# Mutating a minibinder against a DUF5116 protein

The target is a DUF5116 domain-containing protein from Bacteroidota.

Target sequence: MKKIFALLMVVSVLASCEEDVSFNTPAFQARKDNFMWRAKDYSAVYSAVDSTLVLTAFAGFEKVTLTAYPVIIAGTGTSAFFQDTVFDLANNDNATATYSFVDNGLTYLYSTAVKNKANGELVLQNGAIQKPGTISGTFRFDAPYIGTHPNAPERINFQQGVFYEIPISFGPTL

Starting binder sequence: QDLDSYLIYLMEWLRRNMPPEGRRIIREVLNLRIESKSDEEFRRWLEEYQKKYGIKLPQPIPQ

Computed backbone of the complex, before any changes:
């Protein structure tokens, strides 16, 4: 309990600079294994060098990363507009989802970047009106545990994922 | 020394230091991981992978 509160306070301080969620739409959330999952800290980083977008979201010790290329963005900074795109999150090099969590100092990693063992979709969705300098869309994925810890859940499932008006930062992706 | 945390670091390192080849390398390495039957087998396959393709991944690889 106290460790979770302390971690959330640190994440909340870092996320307080965003102030971009205004009208009750969560900025990054999904149903994880049929339970609501809501990130408290999130980011979007775009690299113009190789047209790669990395979306990252944290909920306590849990982390989701969505990576995609090519993502087409016109303009920079608060003038940027992305082109709507649909990515298959499995069976290619163009897009990947990962989920990880830390428990008792051990890291557990799940990934769609495995042959024939995952599925999912990432949609960059412009809608009728796109807020400049932000990215919105949806995601879903089902991915296996890739490590060897004997007590790890073998798979995880994210459904009905949404991210809304995440500010785009430009620079090398992580 | 946790291999899963090393893999998270490795994915970030490959995206930053080896675009665009890093995306393919990530997929190939994760497939070696999930197909391996033990950490020891994975480490051996990873060493072989590095030699076969002339790729130098960040060291040390956790034991």
């Amino acid at each position: 309990m106290k460790k979770i509160f302390a971690l959330l306070m640190v994440v909340s301080v870092l996320a307080s600079c965003e102030e971009d969620v205004s009208f009750n739409t969560p900025a990054f959330q999904a149903r994880k294994d049929n339970f609501m999952w809501r990130a408290k800290d999130y980011s979007a980083v775009y690299s113009a060098v190789d047209s790669t977008l990395v979306l990252t979201a944290f909920a306590g010790f849990e982390k989701v990363t969505l990576t995609a290329y090519p993502v087409i963005i016109a303009g920079t900074g608060t003038s940027a507009f992305f082109q709507d795109t649909v990515f298959d999150l499995a069976n290619n090099d163009n897009a990947t989802a990962t989920y990880s969590f830390v428990d008792n100092g051990l890291t557990y990693l799940y990934s769609t970047a495995v042959k024939n063992k995952a599925n999912g979709e990432l949609v960059l969705q412009n809608g009728a009106i796109q807020k400049p300098g932000t990215i919105s869309g949806t995601f879903r994925f089902d991915a296996p545990y890739i490590g060897t810890h004997p007590n790890a859940p073998e798979r995880i499932n994210f459904q009905q994922g949404v991210f809304y008006e995440i500010p785009i930062s430009f620079g090398p992706t992580l | 020394q946790d291999l899963d945390s090393y893999l998270i670091y490795l994915m970030e390192w490959l995206r930053r230091n080896m675009p665009p080849e890093g995306r393919r390398i990530i997929r190939e390495v994760l497939n070696l991981r999930i197909e391996s039957k033990s950490d020891e087998e994975f480490r051996r396959w990873l060493e072989e992978y590095q030699k076969k393709y002339g790729i130098k991944l960040p060291q040390p690889i956790p034991q």

Every structure and binding effect described here is a computed prediction, and nothing has been measured.

## 1. L3I

We begin in the binder's first helix with L3I, which is predicted to improve binding. Neither leucine nor isoleucine keeps a steady contact with the target here. Elsewhere, binder R23 settles against target D93, while binder D4 loses its hydrogen bond to the backbone of target L109 and binder R15 stops resting against target L174. These shifts offer no clear explanation for the gain. The L3I mutant becomes the current lead.

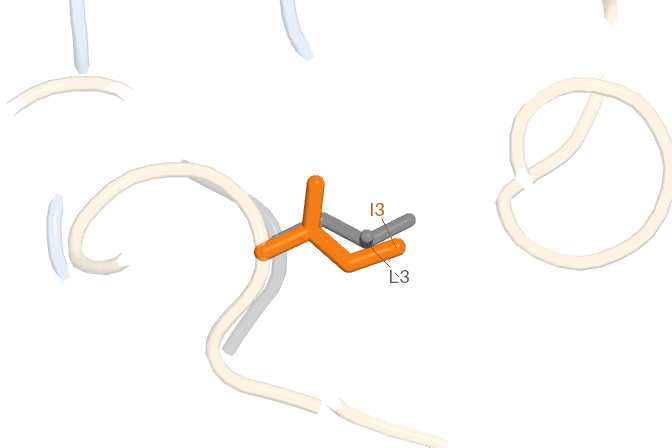
L3I in close-up, with no target residue near enough to draw; close-ups show the old side chain in gray, the new one in orange and target residues in blue. Dashes in these pictures mark polar contacts in a single prediction; the text counts only contacts that most of the models share.

## 2. L7F

Staying in the first helix, we try L7F, and it is predicted to impair binding severely. The leucine only grazes target L109 and I146. With phenylalanine, the binder has no reliable placement, so we cannot describe new contacts. Perhaps the larger, rigid ring does not fit the space that leucine occupies. The current lead keeps L7.

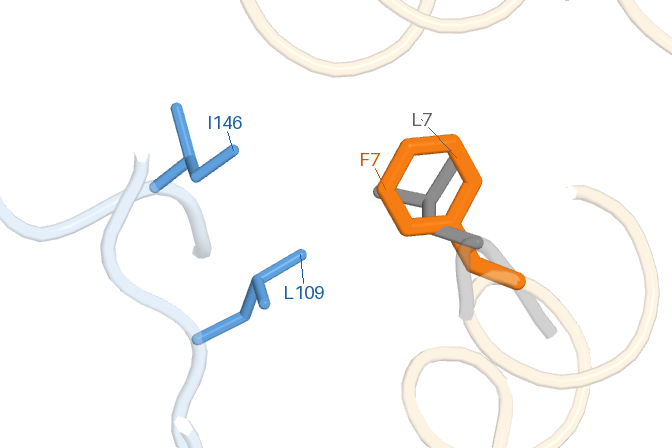
L7F on the binder, with target L109 and I146.

## 3. D2N

With D2N, in the binder's opening loop, the modelled interaction gets stronger. In the current lead, the aspartate just brushes target T107. Asparagine lies against target L106 and T107 and hydrogen-bonds to the T107 backbone. Binder D4 also recovers its bond to the backbone of target L109, and binder N31 gains one to target N91.

Why might so small a change help? Asparagine keeps the size of aspartate, drops the charge and adds a hydrogen-bond donor, which plausibly suits an exposed stretch of strand backbone. We carry L3I/D2N forward as the current lead.

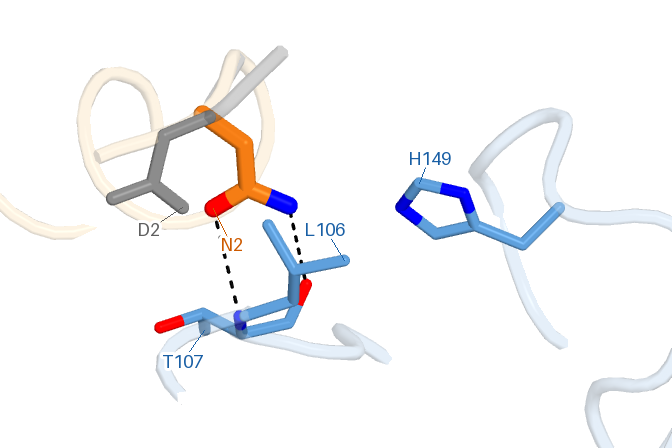
D2N on the binder, with target L106, T107 and H149.

## 4. L30R

In the second helix, L30R is predicted to destabilize the complex greatly. The leucine makes light contact with a largely nonpolar patch of the target: L109, S111, A113, V114 and I146. The arginine mutant yields no dependable bound arrangement. A long, charged side chain is probably hard to accommodate on such a surface, and we keep the leucine.

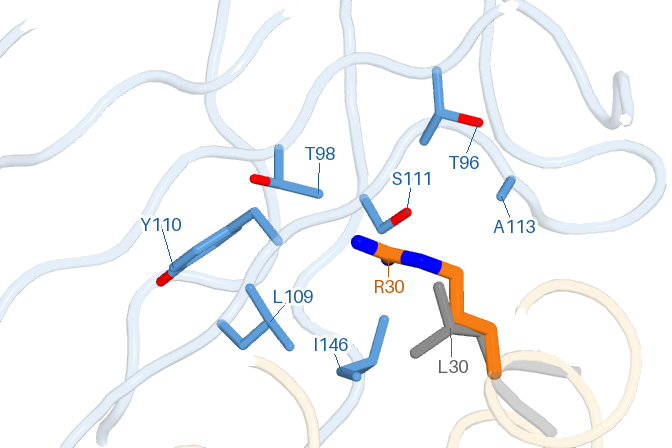
L30R laid onto the earlier design's pose, with target residues including L109, S111, A113 and I146.

## 5. P19F

P19F, in the loop between the first two helices, is predicted to be harmless. Proline rests against target D50, and phenylalanine keeps that contact while also reaching target Y69. Meanwhile, binder R23 trades its hydrogen bond with target T52 for one with N94, and binder N31 loses its bonds to target N91 and the A113 backbone. The gains and losses may cancel, and the current lead stays as it is.

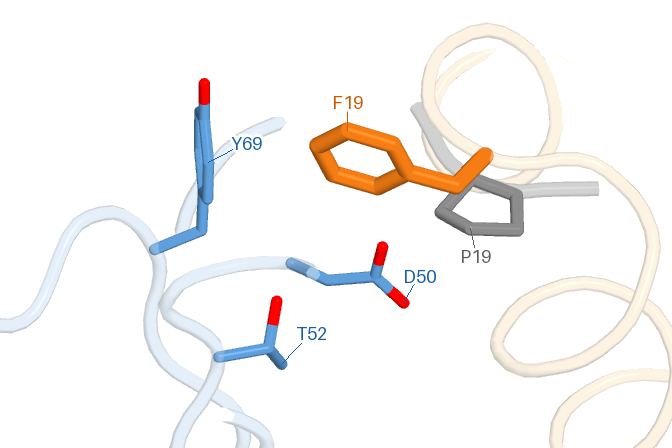
P19F on the binder, with target D50, T52 and Y69.

## 6. S5H

Back in the first helix, S5H leaves predicted binding about where it was. Serine and histidine both sit against target T107, and nothing else changes at the interface. There seems to be room for the ring, but no new partner for it. We keep the serine.

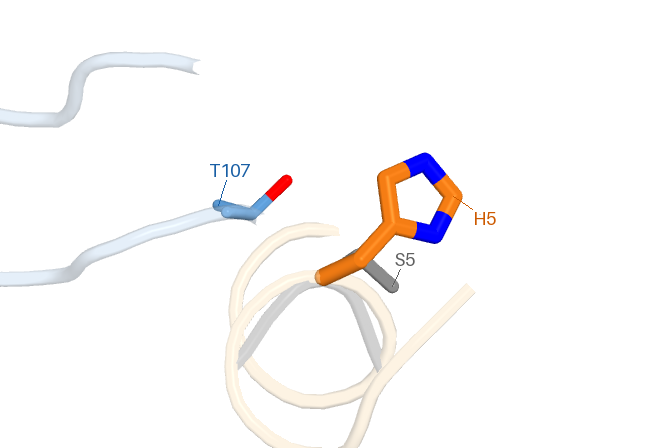
S5H on the binder, with target T107.

## 7. E35H

E35H, at the end of the second helix, makes little difference to the modelled interaction. Glutamate and histidine each just skim target K117. Elsewhere, binder D4 picks up a contact with target Y108, and binder N31 loses its bond to target N91. The glutamate forms no steady salt bridge with the lysine, which may be why its charge is dispensable. The current lead is unchanged.

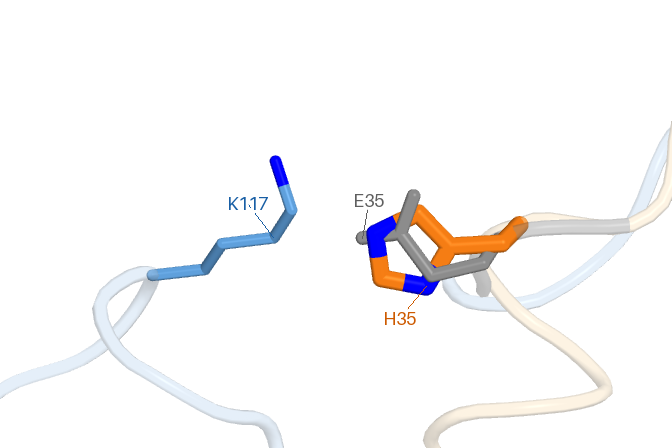
E35H on the binder, with target K117.

## 8. N31Q

Lengthening a second-helix side chain with N31Q is predicted to be harmless. Asparagine hydrogen-bonds to target N91 and the backbones of A113 and K115, and leans on V114. Glutamine keeps only the K115 backbone bond and lies against that lysine. Binder R23 also loses close contact with target D93, as does binder R27 with target N91 and N92. An amide that still reaches the target backbone may be enough here, but with no gain we retain N31.

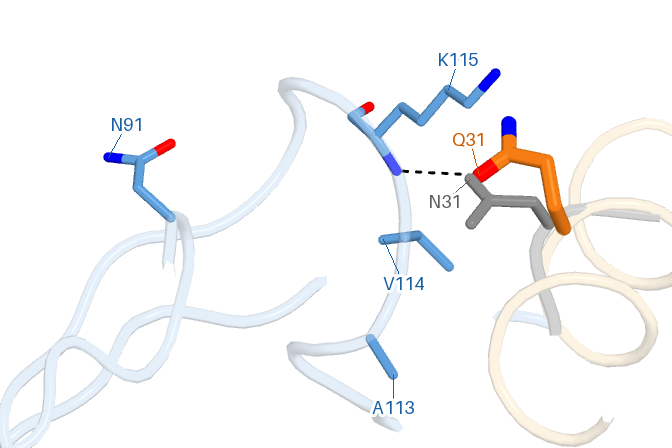
N31Q on the binder, with target N91, A113, V114 and K115.

## 9. K37M

The modelled interaction gets much weaker with K37M, in the loop after the second helix. The lysine only brushes target T148, and methionine has no lasting contact. Farther away, binder N2 and M11 stop resting against target T107 and T98, respectively, and binder N31 loses its bond to target N91. Binder D4 and L7 gain contacts with target Y108 and L109.

The local contacts do not explain so large a loss, although these distant changes suggest a shift in how the binder sits. The lysine stays.

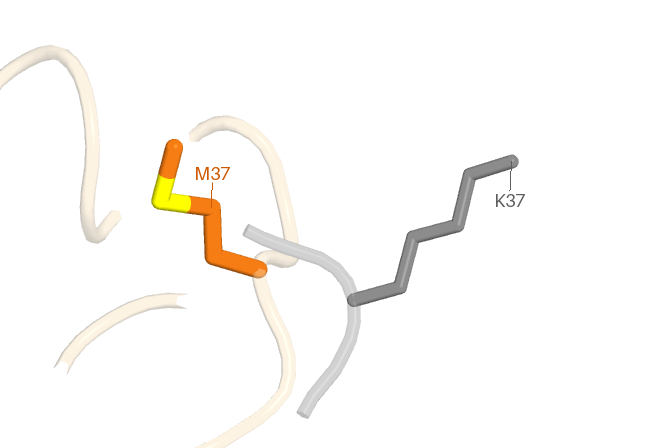
K37M, with the old binder laid onto the new pose and no target residue near enough to draw.

## 10. S36Y

One position earlier in that loop, S36Y is predicted to be harmful. Serine and tyrosine both make only glancing contact with target T148. Binder R23 switches its hydrogen bond from target T52 to N94, and binder N31 loses its bonds to target N91 and the A113 backbone. Binder R15 and N31 gain contacts with target T67 and K115.

We saw the same hydrogen-bond changes with P19F at no predicted cost, so they are an unconvincing explanation. The bulky ring may instead disturb the loop. We keep S36.

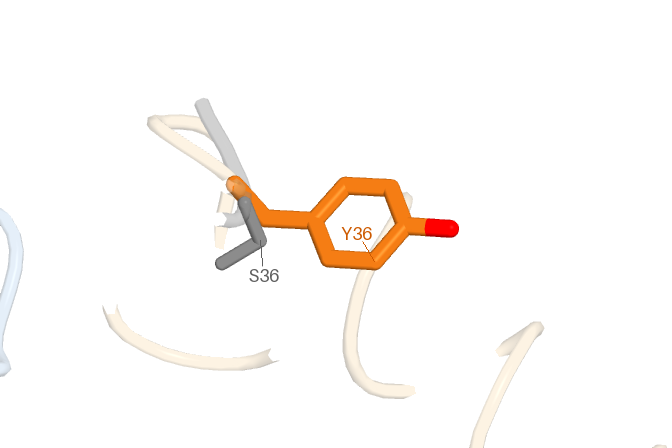
S36Y on the binder, with no target residue near enough to draw.

## 11. N2Y

Returning to the opening loop, we find that N2Y is predicted to impair binding sharply. Asparagine's contacts with target L106 and T107 disappear, including the backbone hydrogen bond, and tyrosine finds no stable replacement. Binder D4, R23 and N31 also lose their links to the target's L109 backbone, D93 and N91, respectively. Taking aspartate, asparagine and tyrosine together, we can infer that this site prefers a compact, neutral, polar side chain. N2 remains in the current lead.

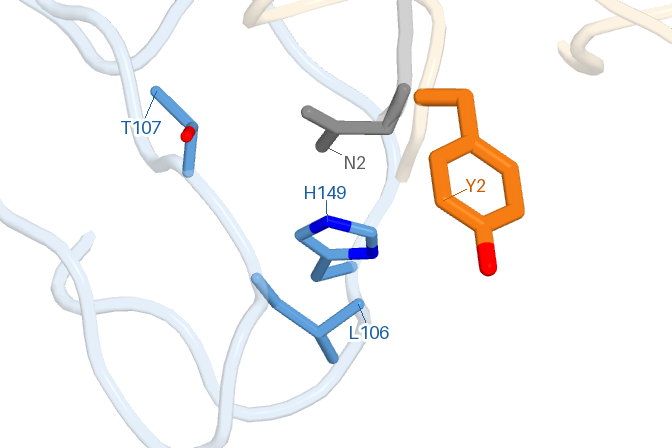
N2Y on the binder, with target L106, T107 and H149.

## 12. I34V

Trimming the second helix's isoleucine with I34V has essentially no effect on predicted binding. Isoleucine nestles among target V114, K117, P144 and I146, and the shorter valine reaches all but P144. Binder R23 and N31 lose their links to target D93 and N91. Valine apparently covers enough of this mostly nonpolar patch, but the current lead keeps isoleucine.

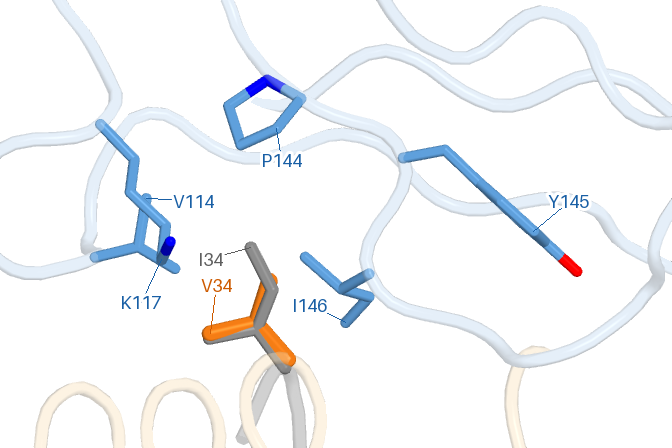
I34V on the binder, with target V114, K117, P144, Y145 and I146.

## 13. R33T

Next door, R33T is predicted to destabilize the complex substantially. Arginine lies along target I146 and G147, whereas threonine reaches only I146. Binder D4 gains contacts with target Y108 and Y145, including a hydrogen bond to Y145, while binder N2 and R23 draw away from target L106 and D93. The arginine has no salt bridge to lose, so its value may lie in a long side chain that covers this target loop. We retain R33.

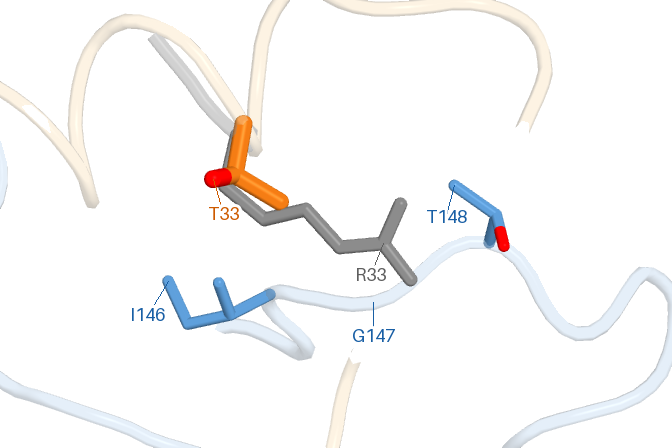
R33T on the binder, with target I146, G147 and T148.

## 14. E35A

The E35A mutant is predicted to bind about as well as the current lead. Alanine gives up the glutamate's faint contact with target K117, and binder R16 gains a contact with target L174. With histidine and alanine both tolerated, position 35 appears to contribute little to the interface. The mutation is not carried forward.

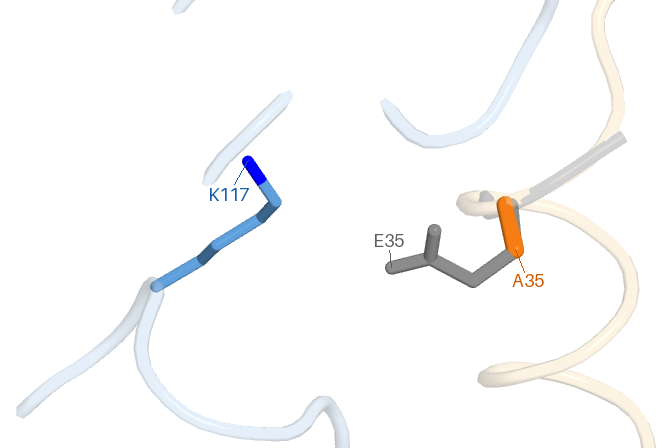
E35A on the binder, with target K117.

## 15. R33V

With R33V, the modelled interaction gets far weaker. Like threonine, valine keeps the contact with target I146 and loses G147. Binder D4 again picks up target Y108 and Y145, and binder L7 meets target L109. Binder N2 loses close contact with target L106 and T107, as does binder R27 with target N91.

Polar threonine and nonpolar valine fare alike, which points to reach as the missing feature. Both also remove a charge and branch near the backbone, which helices disfavor, so we cannot separate these causes. Arginine stays.

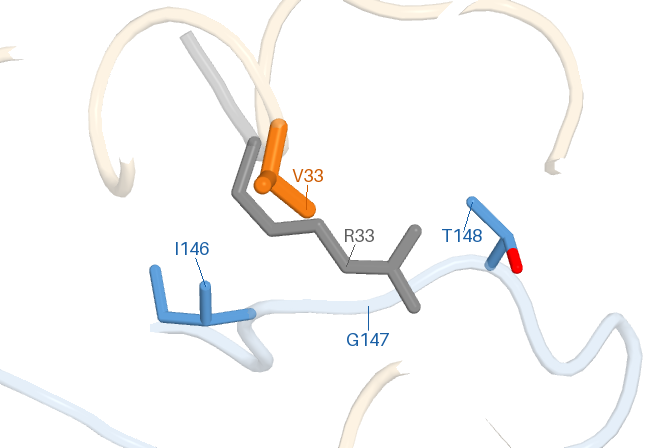
R33V on the binder, with target I146, G147 and T148.

## 16. I8V

In the first helix, I8V is predicted to be neutral for binding. Both side chains rest on target L109. Binder E12 and R15 lose their links to target L174, and binder N31 loses its bond to target N91. The smaller side chain seems to preserve the nonpolar contact that matters here, and the current lead stands.

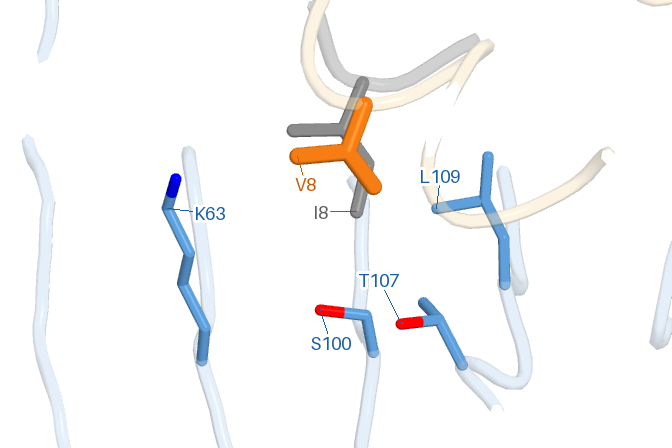
I8V on the binder, with target K63, S100, T107 and L109.

## 17. I34L

Changing the branching with I34L is predicted to be harmless. Leucine keeps the isoleucine's contacts with target V114, K117 and P144 but loses I146, and binder N31 again lets go of target N91. Valine gives up P144 and leucine gives up I146, so this patch appears to accept several aliphatic shapes. We keep isoleucine.

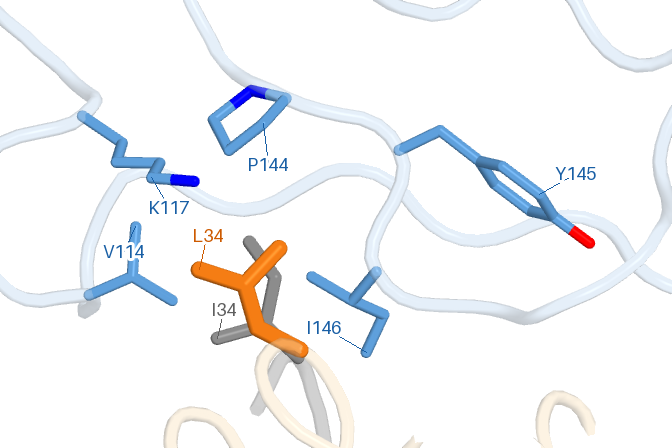
I34L on the binder, with target V114, K117, P144, Y145 and I146.

## The final design

The best design is L3I/D2N. It is predicted to bind far better than the starting binder, and its interface is modelled with confidence.

Final binder sequence: QNIDSYLIYLMEWLRRNMPPEGRRIIREVLNLRIESKSDEEFRRWLEEYQKKYGIKLPQPIPQ

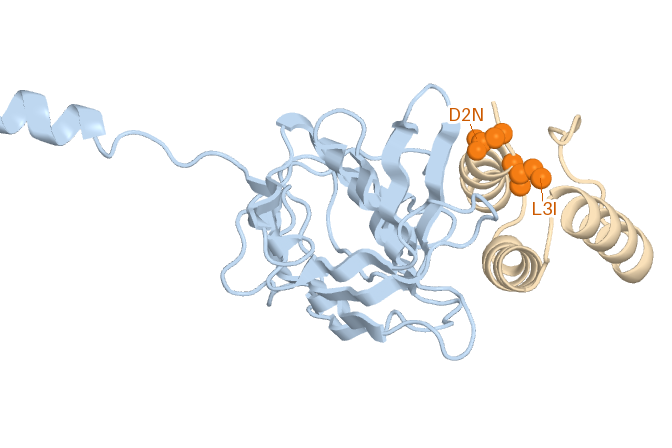
The whole final complex, with the target in pale blue, the binder in pale orange and the side chains changed by L3I/D2N as orange spheres.

## What this target wants from a binder

Along the target strand spanning L106 to L109, the predictions favor a compact, neutral amide at binder position 2, backed by D4's hydrogen bond to the target backbone. Binder I8 and M11 cover target L109, and valine also serves at position 8. Isoleucine is favored over leucine at position 3, though no direct contact explains why.

Around target V114 and P144 to G147, the predictions favor an aliphatic side chain at binder position 34, the long arginine at 33 and leucine at 30. Either asparagine or glutamine at 31 can reach the backbone of target K115.

The modelled interface also includes salt bridges from binder E12, R23 and R27 to target K63, D50 and D93, respectively, and a hydrogen bond from binder D39 to target T148. These binder positions are not mutated here, so their importance is untested. Positions 5, 19 and 35 tolerate the substitutions tried, without a predicted gain.

The predictions argue against the aromatic replacements tried at binder positions 2, 7 and 36, arginine at 30, short branched side chains at 33 and methionine at 37. Binder L7, L30, S36 and K37 make only light contact with the target, yet changing them is predicted to be costly, so light contact alone does not make a position free to mutate.